Scientist: The target is a DUF3630 domain-containing protein from Pseudomonas, or possibly one domain of it. What is the site like?

Colleague: It spans a set of strands and their adjoining loops, mixing hydrophobic and aromatic side chains with several acidic ones.

Scientist: Here is the target sequence: MTHPSSPPLREIYLSQTSDRELFNRLAGELAQGLGGTWTAQINGLDQRYWDLAVEGQTITLHLEHYLGIMLLVEDADPDWIASERFQAVVRRLQTD

And here is the starting design, an 81-residue helical minibinder: SMTREEREIARLKLKMLKILRRLMLAIRRGRINEEELEEKVQEIKDLIEEAKRKGSKDEEFFNTVDRVIGEFKELYRRLNQ

Predicted structure:
């Protein structure tokens, strides 16, 4: 395929630890900080992908055994990503 | 400290994991067809072979990647029935 069909992906690193209990706490803090609705929660042996729909965006909390825990943001409004509300939540998650 | 070959293998493993991450999102968003899925799977397999040629013996990692590929193919089939 000569043209990518995927939107730009931002990867926000949260932890090098792939601990499922930490993932659960980060998921709770993310939803508490941003609101929204969990629209998908896929759990595998080595990974998790949980989608949070918030303010017209979808962001994904991702656990991968070898990479740890990241927040994945596709095709989001740049002003929303730059907002102090979103950035403050991210900073709180990164200090866990 | 890591040798040059060890650093190159680590980069290949990271590339495999990043392809898998993007593949999962593409499947769930309906942004990939079967031909594209198989192309990405083949790209990962080629990276595994390159890592082995550079001396990697990390079979646990390679088995994990193969398992995740299988899980993603199954997800694709379920979403595109």
């Amino acid at each position: 395929m000569t043209h990518p069909s995927s939107p730009p992906l931002r990867e926000i690193y949260l932890s090098q630890t792939s601990d499922r209990e930490l993932f659960n706490r980060l998921a709770g803090e993310l939803a508490q900080g941003l609101g929204g609705t969990w629209t998908a929660q896929i759990n595998g042996l080595d990974q998790r992908y949980w989608d949070l729909a918030v303010e017209g965006q979808t962001i994904t909390l991702h656990l991968e055994h070898y990479l740890g825990i990241m927040l994945l943001v596709e095709d989001a409004d740049p002003d929303w990503i730059a907002s102090e509300r979103f950035q403050a939540v991210v900073r709180r998650l990164q200090t866990d | 400290s890591m040798t040059r070959e060890e650093r190159e293998i680590a980069r290949l493993k990271l590339k495999m994991l990043k392809i898998l991450r993007r593949l999962m999102l593409a499947i769930r968003r309906g942004r990939i067809n079967e031909e594209e899925l198989e192309e990405k799977v083949q790209e990962i397999k080629d990276l595994i072979e390159e890592a082995k040629r550079k001396g990697s013996k990390d079979e646990e990692f390679f088995n994990t990647v193969d398992r995740v590929i299988g899980e993603f193919k199954e997800l694709y089939r379920r979403l595109n029935q």

Colleague: All structures and binding effects here come from prediction rather than measurement. The binder engages through helices 1 and 3, and each step is compared with the incumbent, the best design so far.

Scientist: What does Leu25→Asn do in helix 1?

Colleague: It ranks about level, though with doubt, as the variant cannot be placed reliably. Leucine, which rests against the target's Leu9 and Leu72, stays.

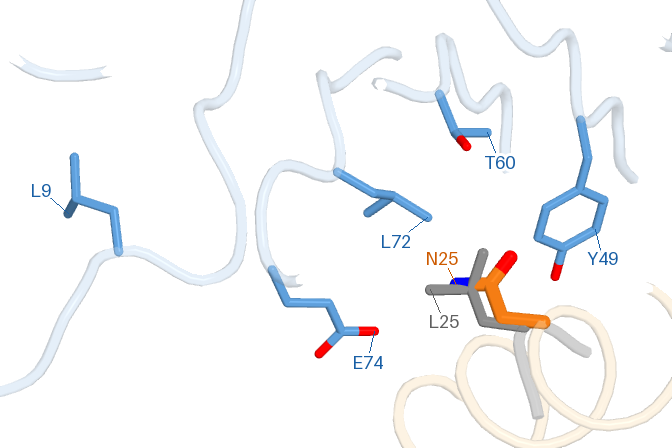
Leu25→Asn near target Leu9 and Leu72, with the old side chain gray, the new one orange and target residues blue. Throughout, dashed lines are the polar contacts of just the one model drawn; the discussion ignores those that don't recur across predictions.

Scientist: And Leu17→Ser, on the same helix?

Colleague: That ranks lower. Leucine lies against the target's Tyr66 and Leu67, and a small polar serine probably cannot cover that patch. The variant's binding geometry is uncertain.

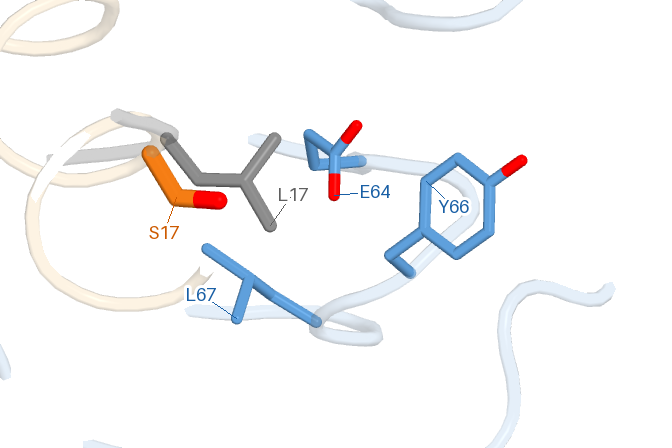
Leu17→Ser, overlaid on the incumbent's pose, with target Tyr66 and Leu67.

Scientist: What about Leu20→Val/Arg29→Glu/Glu36→Gln/Glu71→Asp, across all three helices?

Colleague: The set is predicted to destabilize the complex, and it gives no dependable pose. Binder Arg29 forms salt bridges with the target's Asp51 and Glu74, which would probably repel glutamate. The other three positions make little contact, but this step cannot isolate a cause.

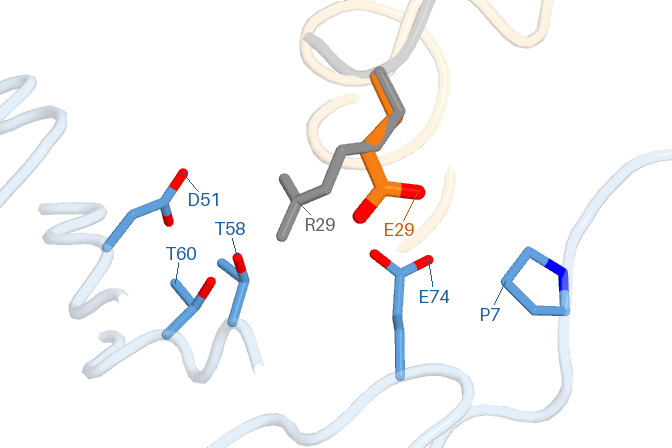
Arg29→Glu, overlaid on the incumbent's pose, with target Asp51 and Glu74.

Scientist: How does Val68→Asp fare in helix 3?

Colleague: It ranks higher and becomes the incumbent. Valine touches the target's Gln47, whereas aspartate sits near the like charges of its Asp46 and Glu64, which hardly explains a gain. A shift in fit may contribute: binder Leu14 and Leu17 now reach target Leu67 and Glu64, respectively, while binder Arg21 leaves target Met70.

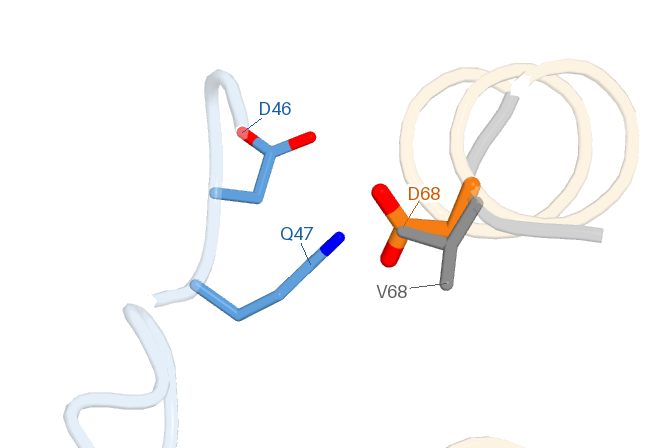
Val68→Asp beside target Asp46 and Gln47.

Scientist: Back in helix 1, what of Arg22→Leu?

Colleague: The ranking hardly moves, so arginine stays. Leucine only grazes the target's Leu9, suggesting that arginine's closer contact there matters little. Binder Phe72 also loses target Gln47.

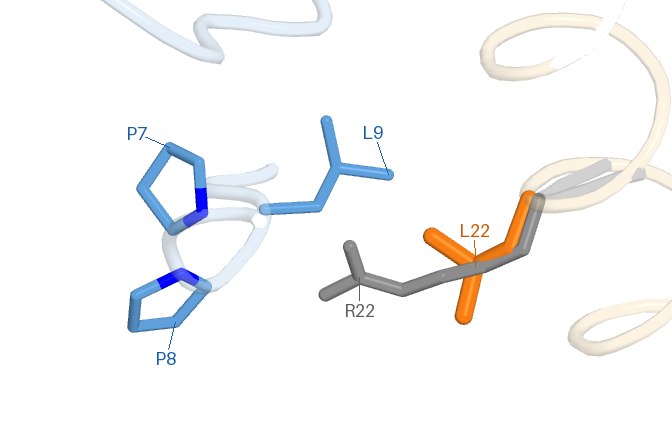
Arg22→Leu near target Pro7, Pro8 and Leu9.

Scientist: And Arg28→Met, further along that helix?

Colleague: It is predicted to stabilize the complex greatly, and it is carried forward. Arginine touches the target's Ile42 and pairs with its Asp51. Methionine gives up the salt bridge but lies against both Ile42 and Tyr49 of the target. A flexible nonpolar chain probably covers these two without the cost of stripping water from a charge.

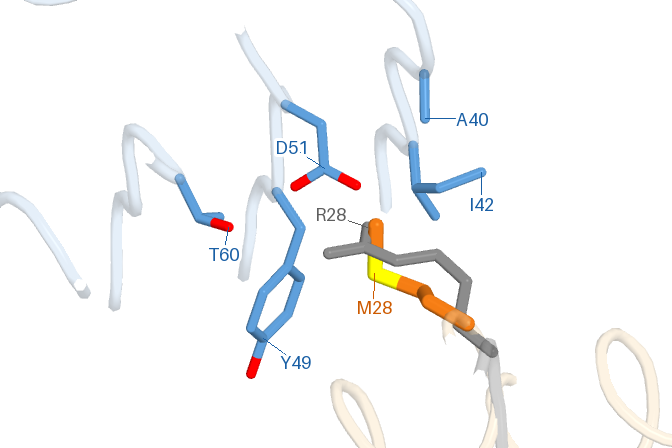
Arg28→Met with target Ile42, Tyr49 and Asp51.

Scientist: What happens one turn back, with Met24→Ser?

Colleague: The design ranks far lower. Both side chains contact the target's Tyr49, but serine offers much less nonpolar surface, which may be the reason. Elsewhere, binder Leu25 and Leu75 gain contacts while Leu14 loses one.

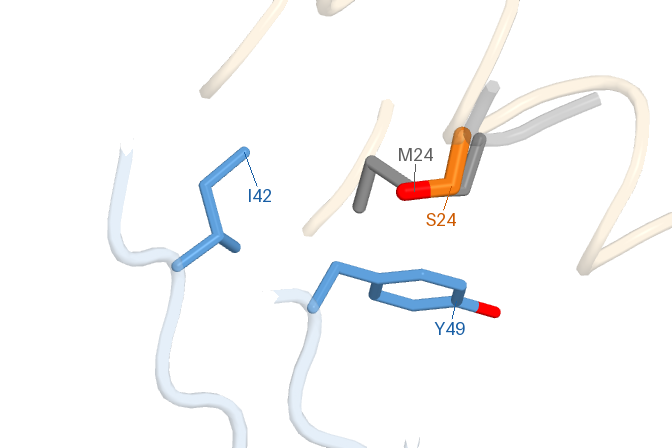
Met24→Ser beside target Ile42 and Tyr49.

Scientist: How about Phe61→Leu in helix 3?

Colleague: This is predicted to destabilize the complex. Leucine still meets the target's Tyr66, but perhaps fits it less well than another ring does. Binder Leu14 and Leu17 also lose their respective contacts with target Leu67 and Glu64.

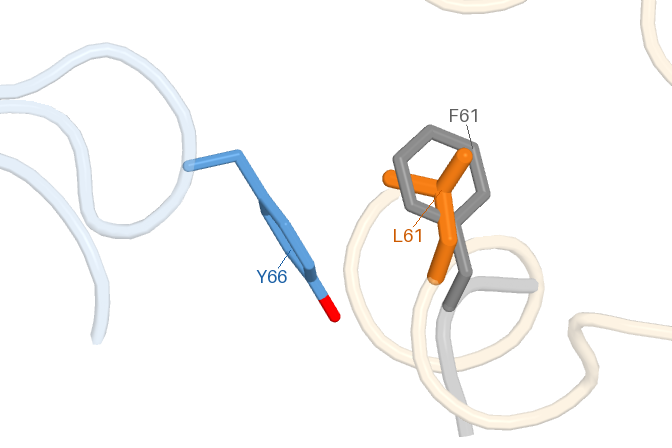
Phe61→Leu beside target Tyr66.

Scientist: And Leu37→Gln in helix 2?

Colleague: It ranks much the same and is not kept. Neither residue has a lasting contact with the target, and the few contact shifts elsewhere bring no net benefit.

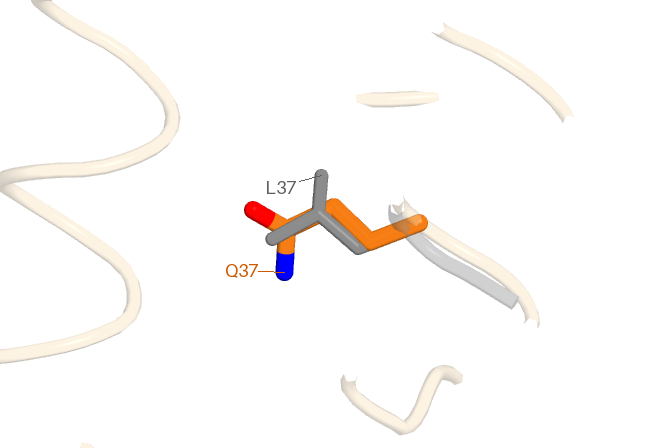
Leu37→Gln, with no target residue near enough to draw.

Scientist: What does Glu71→Val do in helix 3?

Colleague: It ranks lower. Glutamate rests on the target's Leu45 and hydrogen-bonds to its backbone. Valine's short hydrocarbon side chain cannot make that bond and loses hold of the loop, a likely explanation.

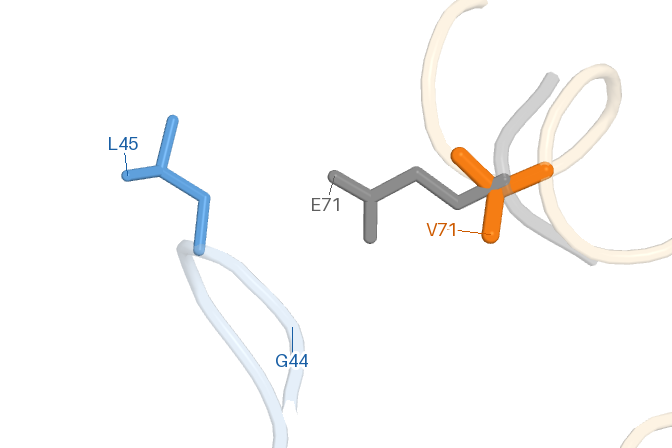
Glu71→Val near target Gly44 and Leu45.

Scientist: Take Leu20→Lys/Arg29→Glu/Phe61→Leu/Arg67→Asn, in helices 1 and 3.

Colleague: Together they are predicted to destabilize the complex severely, leaving its arrangement unclear. They remove binder Arg29's salt bridges to target Asp51 and Glu74, and binder Arg67's to target Asp46. Phe61→Leu already ranks lower alone, so several losses may add up.

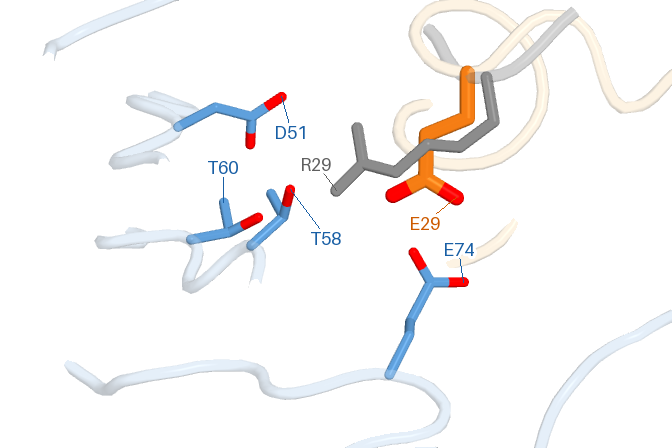
Arg29→Glu, overlaid on the incumbent's pose, with target Asp51, Thr60 and Glu74.

Scientist: What about Thr64→Phe in helix 3?

Colleague: That one ranks lower. The ring keeps threonine's contacts with target Asp46 and Tyr66 and adds His65, but binder Leu14 and Leu17 each lose a contact. The extra bulk may disturb how helix 1 sits.

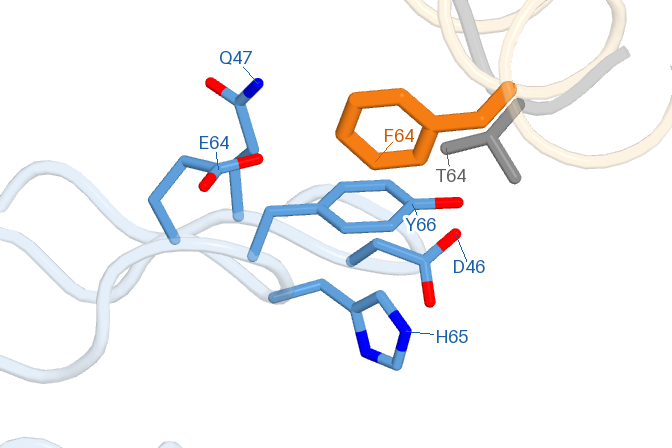
Thr64→Phe among target Asp46, His65 and Tyr66.

Scientist: And Arg21→Lys in helix 1?

Colleague: The rank is essentially unchanged, and arginine remains. Lysine keeps the salt bridge to target Glu11 and the contact with Leu72, trading His62 for Leu9 and Tyr49. Binder Leu14 and Leu17 lose contacts here too, so such losses do not always lower the rank.

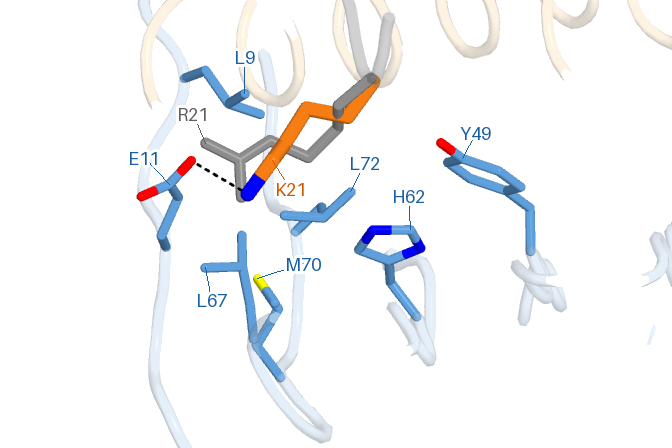
Arg21→Lys with target Glu11, Tyr49, His62 and Leu72.

Scientist: How does Ala26→Ser do on that helix?

Colleague: It ranks about even, so the incumbent stands. Neither small side chain steadily engages the target.

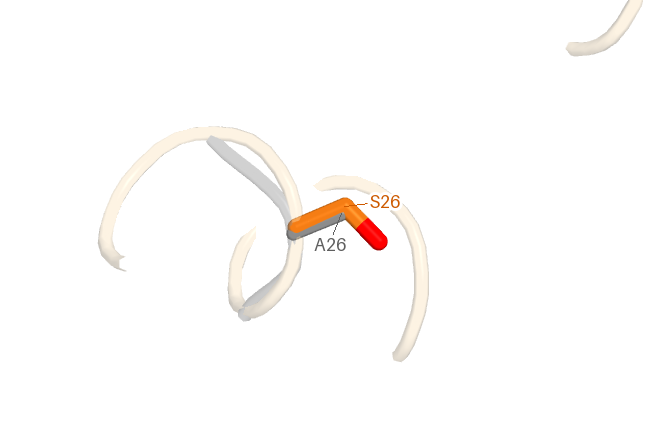
Ala26→Ser, with no target residue close enough to show.

Scientist: What comes of Arg22→Phe/Lys40→Val/Asp68→Lys/Phe72→His, across the three helices?

Colleague: The combination is predicted to stabilize the complex and becomes the incumbent. Binder Phe22 exchanges arginine's contacts with target Pro7 and Leu9 for His3, Pro4 and Ser6. Binder Lys68 replaces a negative charge near two acids, forming a salt bridge to target Glu64 and a hydrogen bond to the backbone of target Asp46. Binder His72 only brushes target Gln47, which phenylalanine rests against, and position 40 stays off the interface. No single substitution can take the credit.

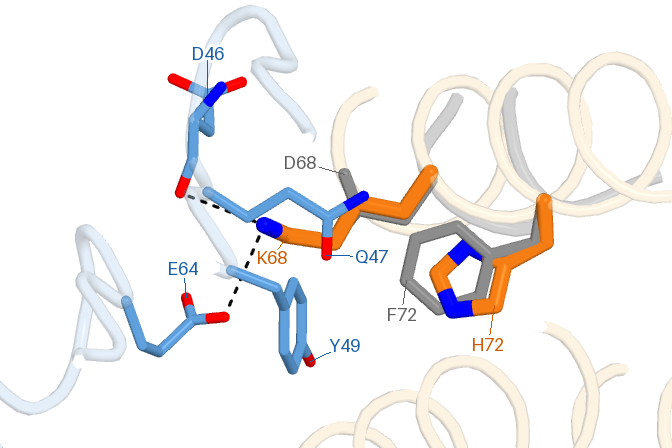
Asp68→Lys/Phe72→His near target Asp46, Gln47 and Glu64.

Scientist: And Leu17→Ala/Leu20→Ile/Glu43→Gln/Phe61→Tyr, also spread over all three?

Colleague: This variant ranks far lower. Binder Ala17 keeps target Leu67 but loses Tyr66, and binder Thr64 loses that ring too, although Tyr61 still meets it. Binder position 20 stays marginal, and position 43 moves from target Met1 to His3. Poorer coverage of target Tyr66 is a plausible cause, though not an isolated one.

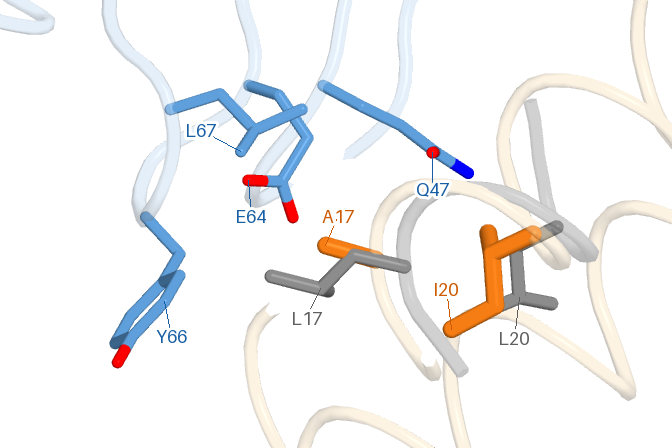
Leu17→Ala/Leu20→Ile with target Gln47, Tyr66 and Leu67.

Scientist: What about Lys68→Asn in helix 3?

Colleague: It ranks alongside the incumbent, which keeps lysine. Asparagine only skims target Asp46 and Gln47 and has no salt bridge to Glu64, so that bridge appears dispensable.

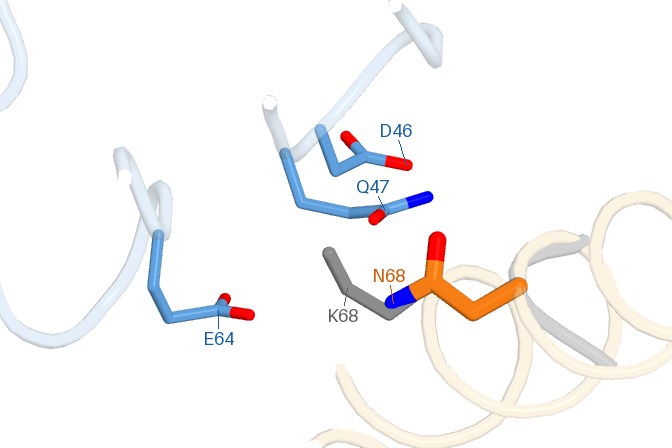
Lys68→Asn near target Asp46, Gln47 and Glu64.

Scientist: How does Leu25→Asp/Arg29→Met/Val40→Leu/Phe61→Gly fare?

Colleague: It is predicted to destabilize the complex sharply, with no trustworthy placement. In the incumbent, Leu25 touches target Leu9, Tyr49 and Glu74, probably poor company for aspartate. The binder also loses Arg29's salt bridges and the Phe61 ring against target Tyr66. Any of these could contribute, while position 40 has no steady contact to lose.

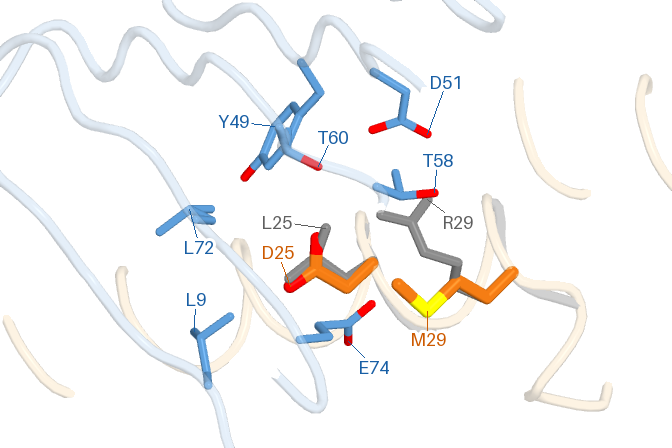
Leu25→Asp/Arg29→Met, overlaid on the incumbent's pose, with target Leu9, Tyr49, Asp51 and Glu74.

Scientist: And Leu14→Phe/Arg29→Asn/Val40→Leu/Glu43→Asp, in helices 1 and 2?

Colleague: That ranks far lower, and its pose is unresolved. Short, neutral asparagine cannot replace Arg29's salt bridges to target Asp51 and Glu74. However, binder Leu14 touches target Leu67 and binder Glu43 touches target Met1, so those substitutions may share the blame.

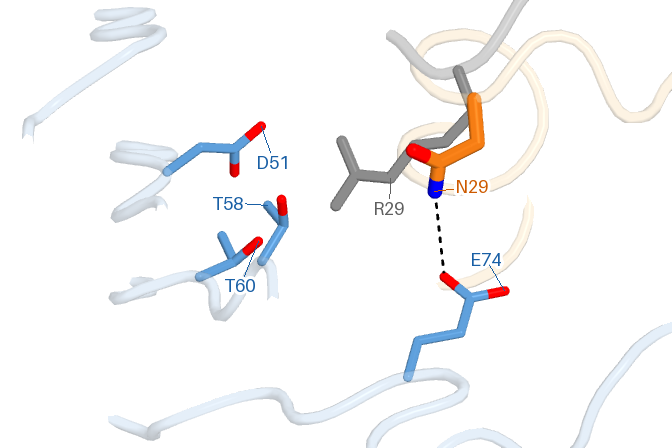
Arg29→Asn with target Asp51, Thr60 and Glu74.

Scientist: Which design is best overall?

Colleague: The one carrying Arg22→Phe/Arg28→Met/Lys40→Val/Val68→Lys/Phe72→His. It ranks far higher than the start, and its interface is predicted with confidence. Its sequence is: SMTREEREIARLKLKMLKILRFLMLAIMRGRINEEELEEVVQEIKDLIEEAKRKGSKDEEFFNTVDRKIGEHKELYRRLNQ

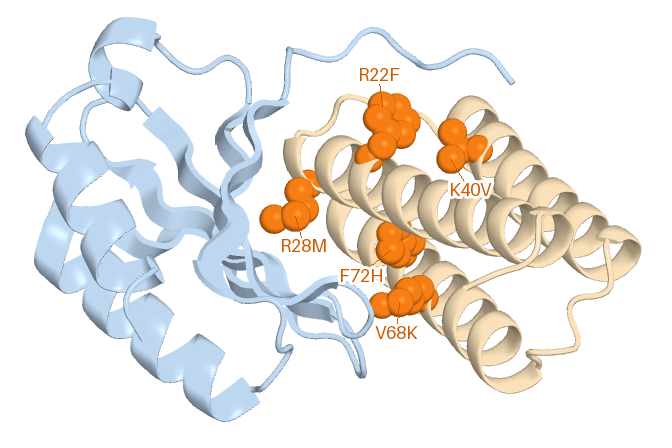
The final complex, with the target pale blue, the binder pale orange and side chains that differ from the start as orange spheres.

Scientist: So what does this target want from a binder?

Colleague: The predictions favor nonpolar cover for two patches. Binder Met24 and Met28 cover target Ile42 and Tyr49, with Met28 giving the largest gain from one substitution. Binder Leu17 and Phe61 cover the patch around target Tyr66.

Around these, the predictions favor positive side chains facing the target's acids: arginine or lysine at binder position 21 for target Glu11, binder Arg29 for target Asp51 and Glu74, and binder Arg67 for target Asp46. The evidence for those last two comes only from combined substitutions. Binder Glu71 is favored for bonding to the backbone of target Leu45, and binder position 68 seems to prefer a polar residue without needing a particular charge.

They disfavor small polar residues at binder positions 17 and 24, leucine at 61, a bulky ring at 64 and valine at 71, and every variant that gives up Arg29 ranks lower.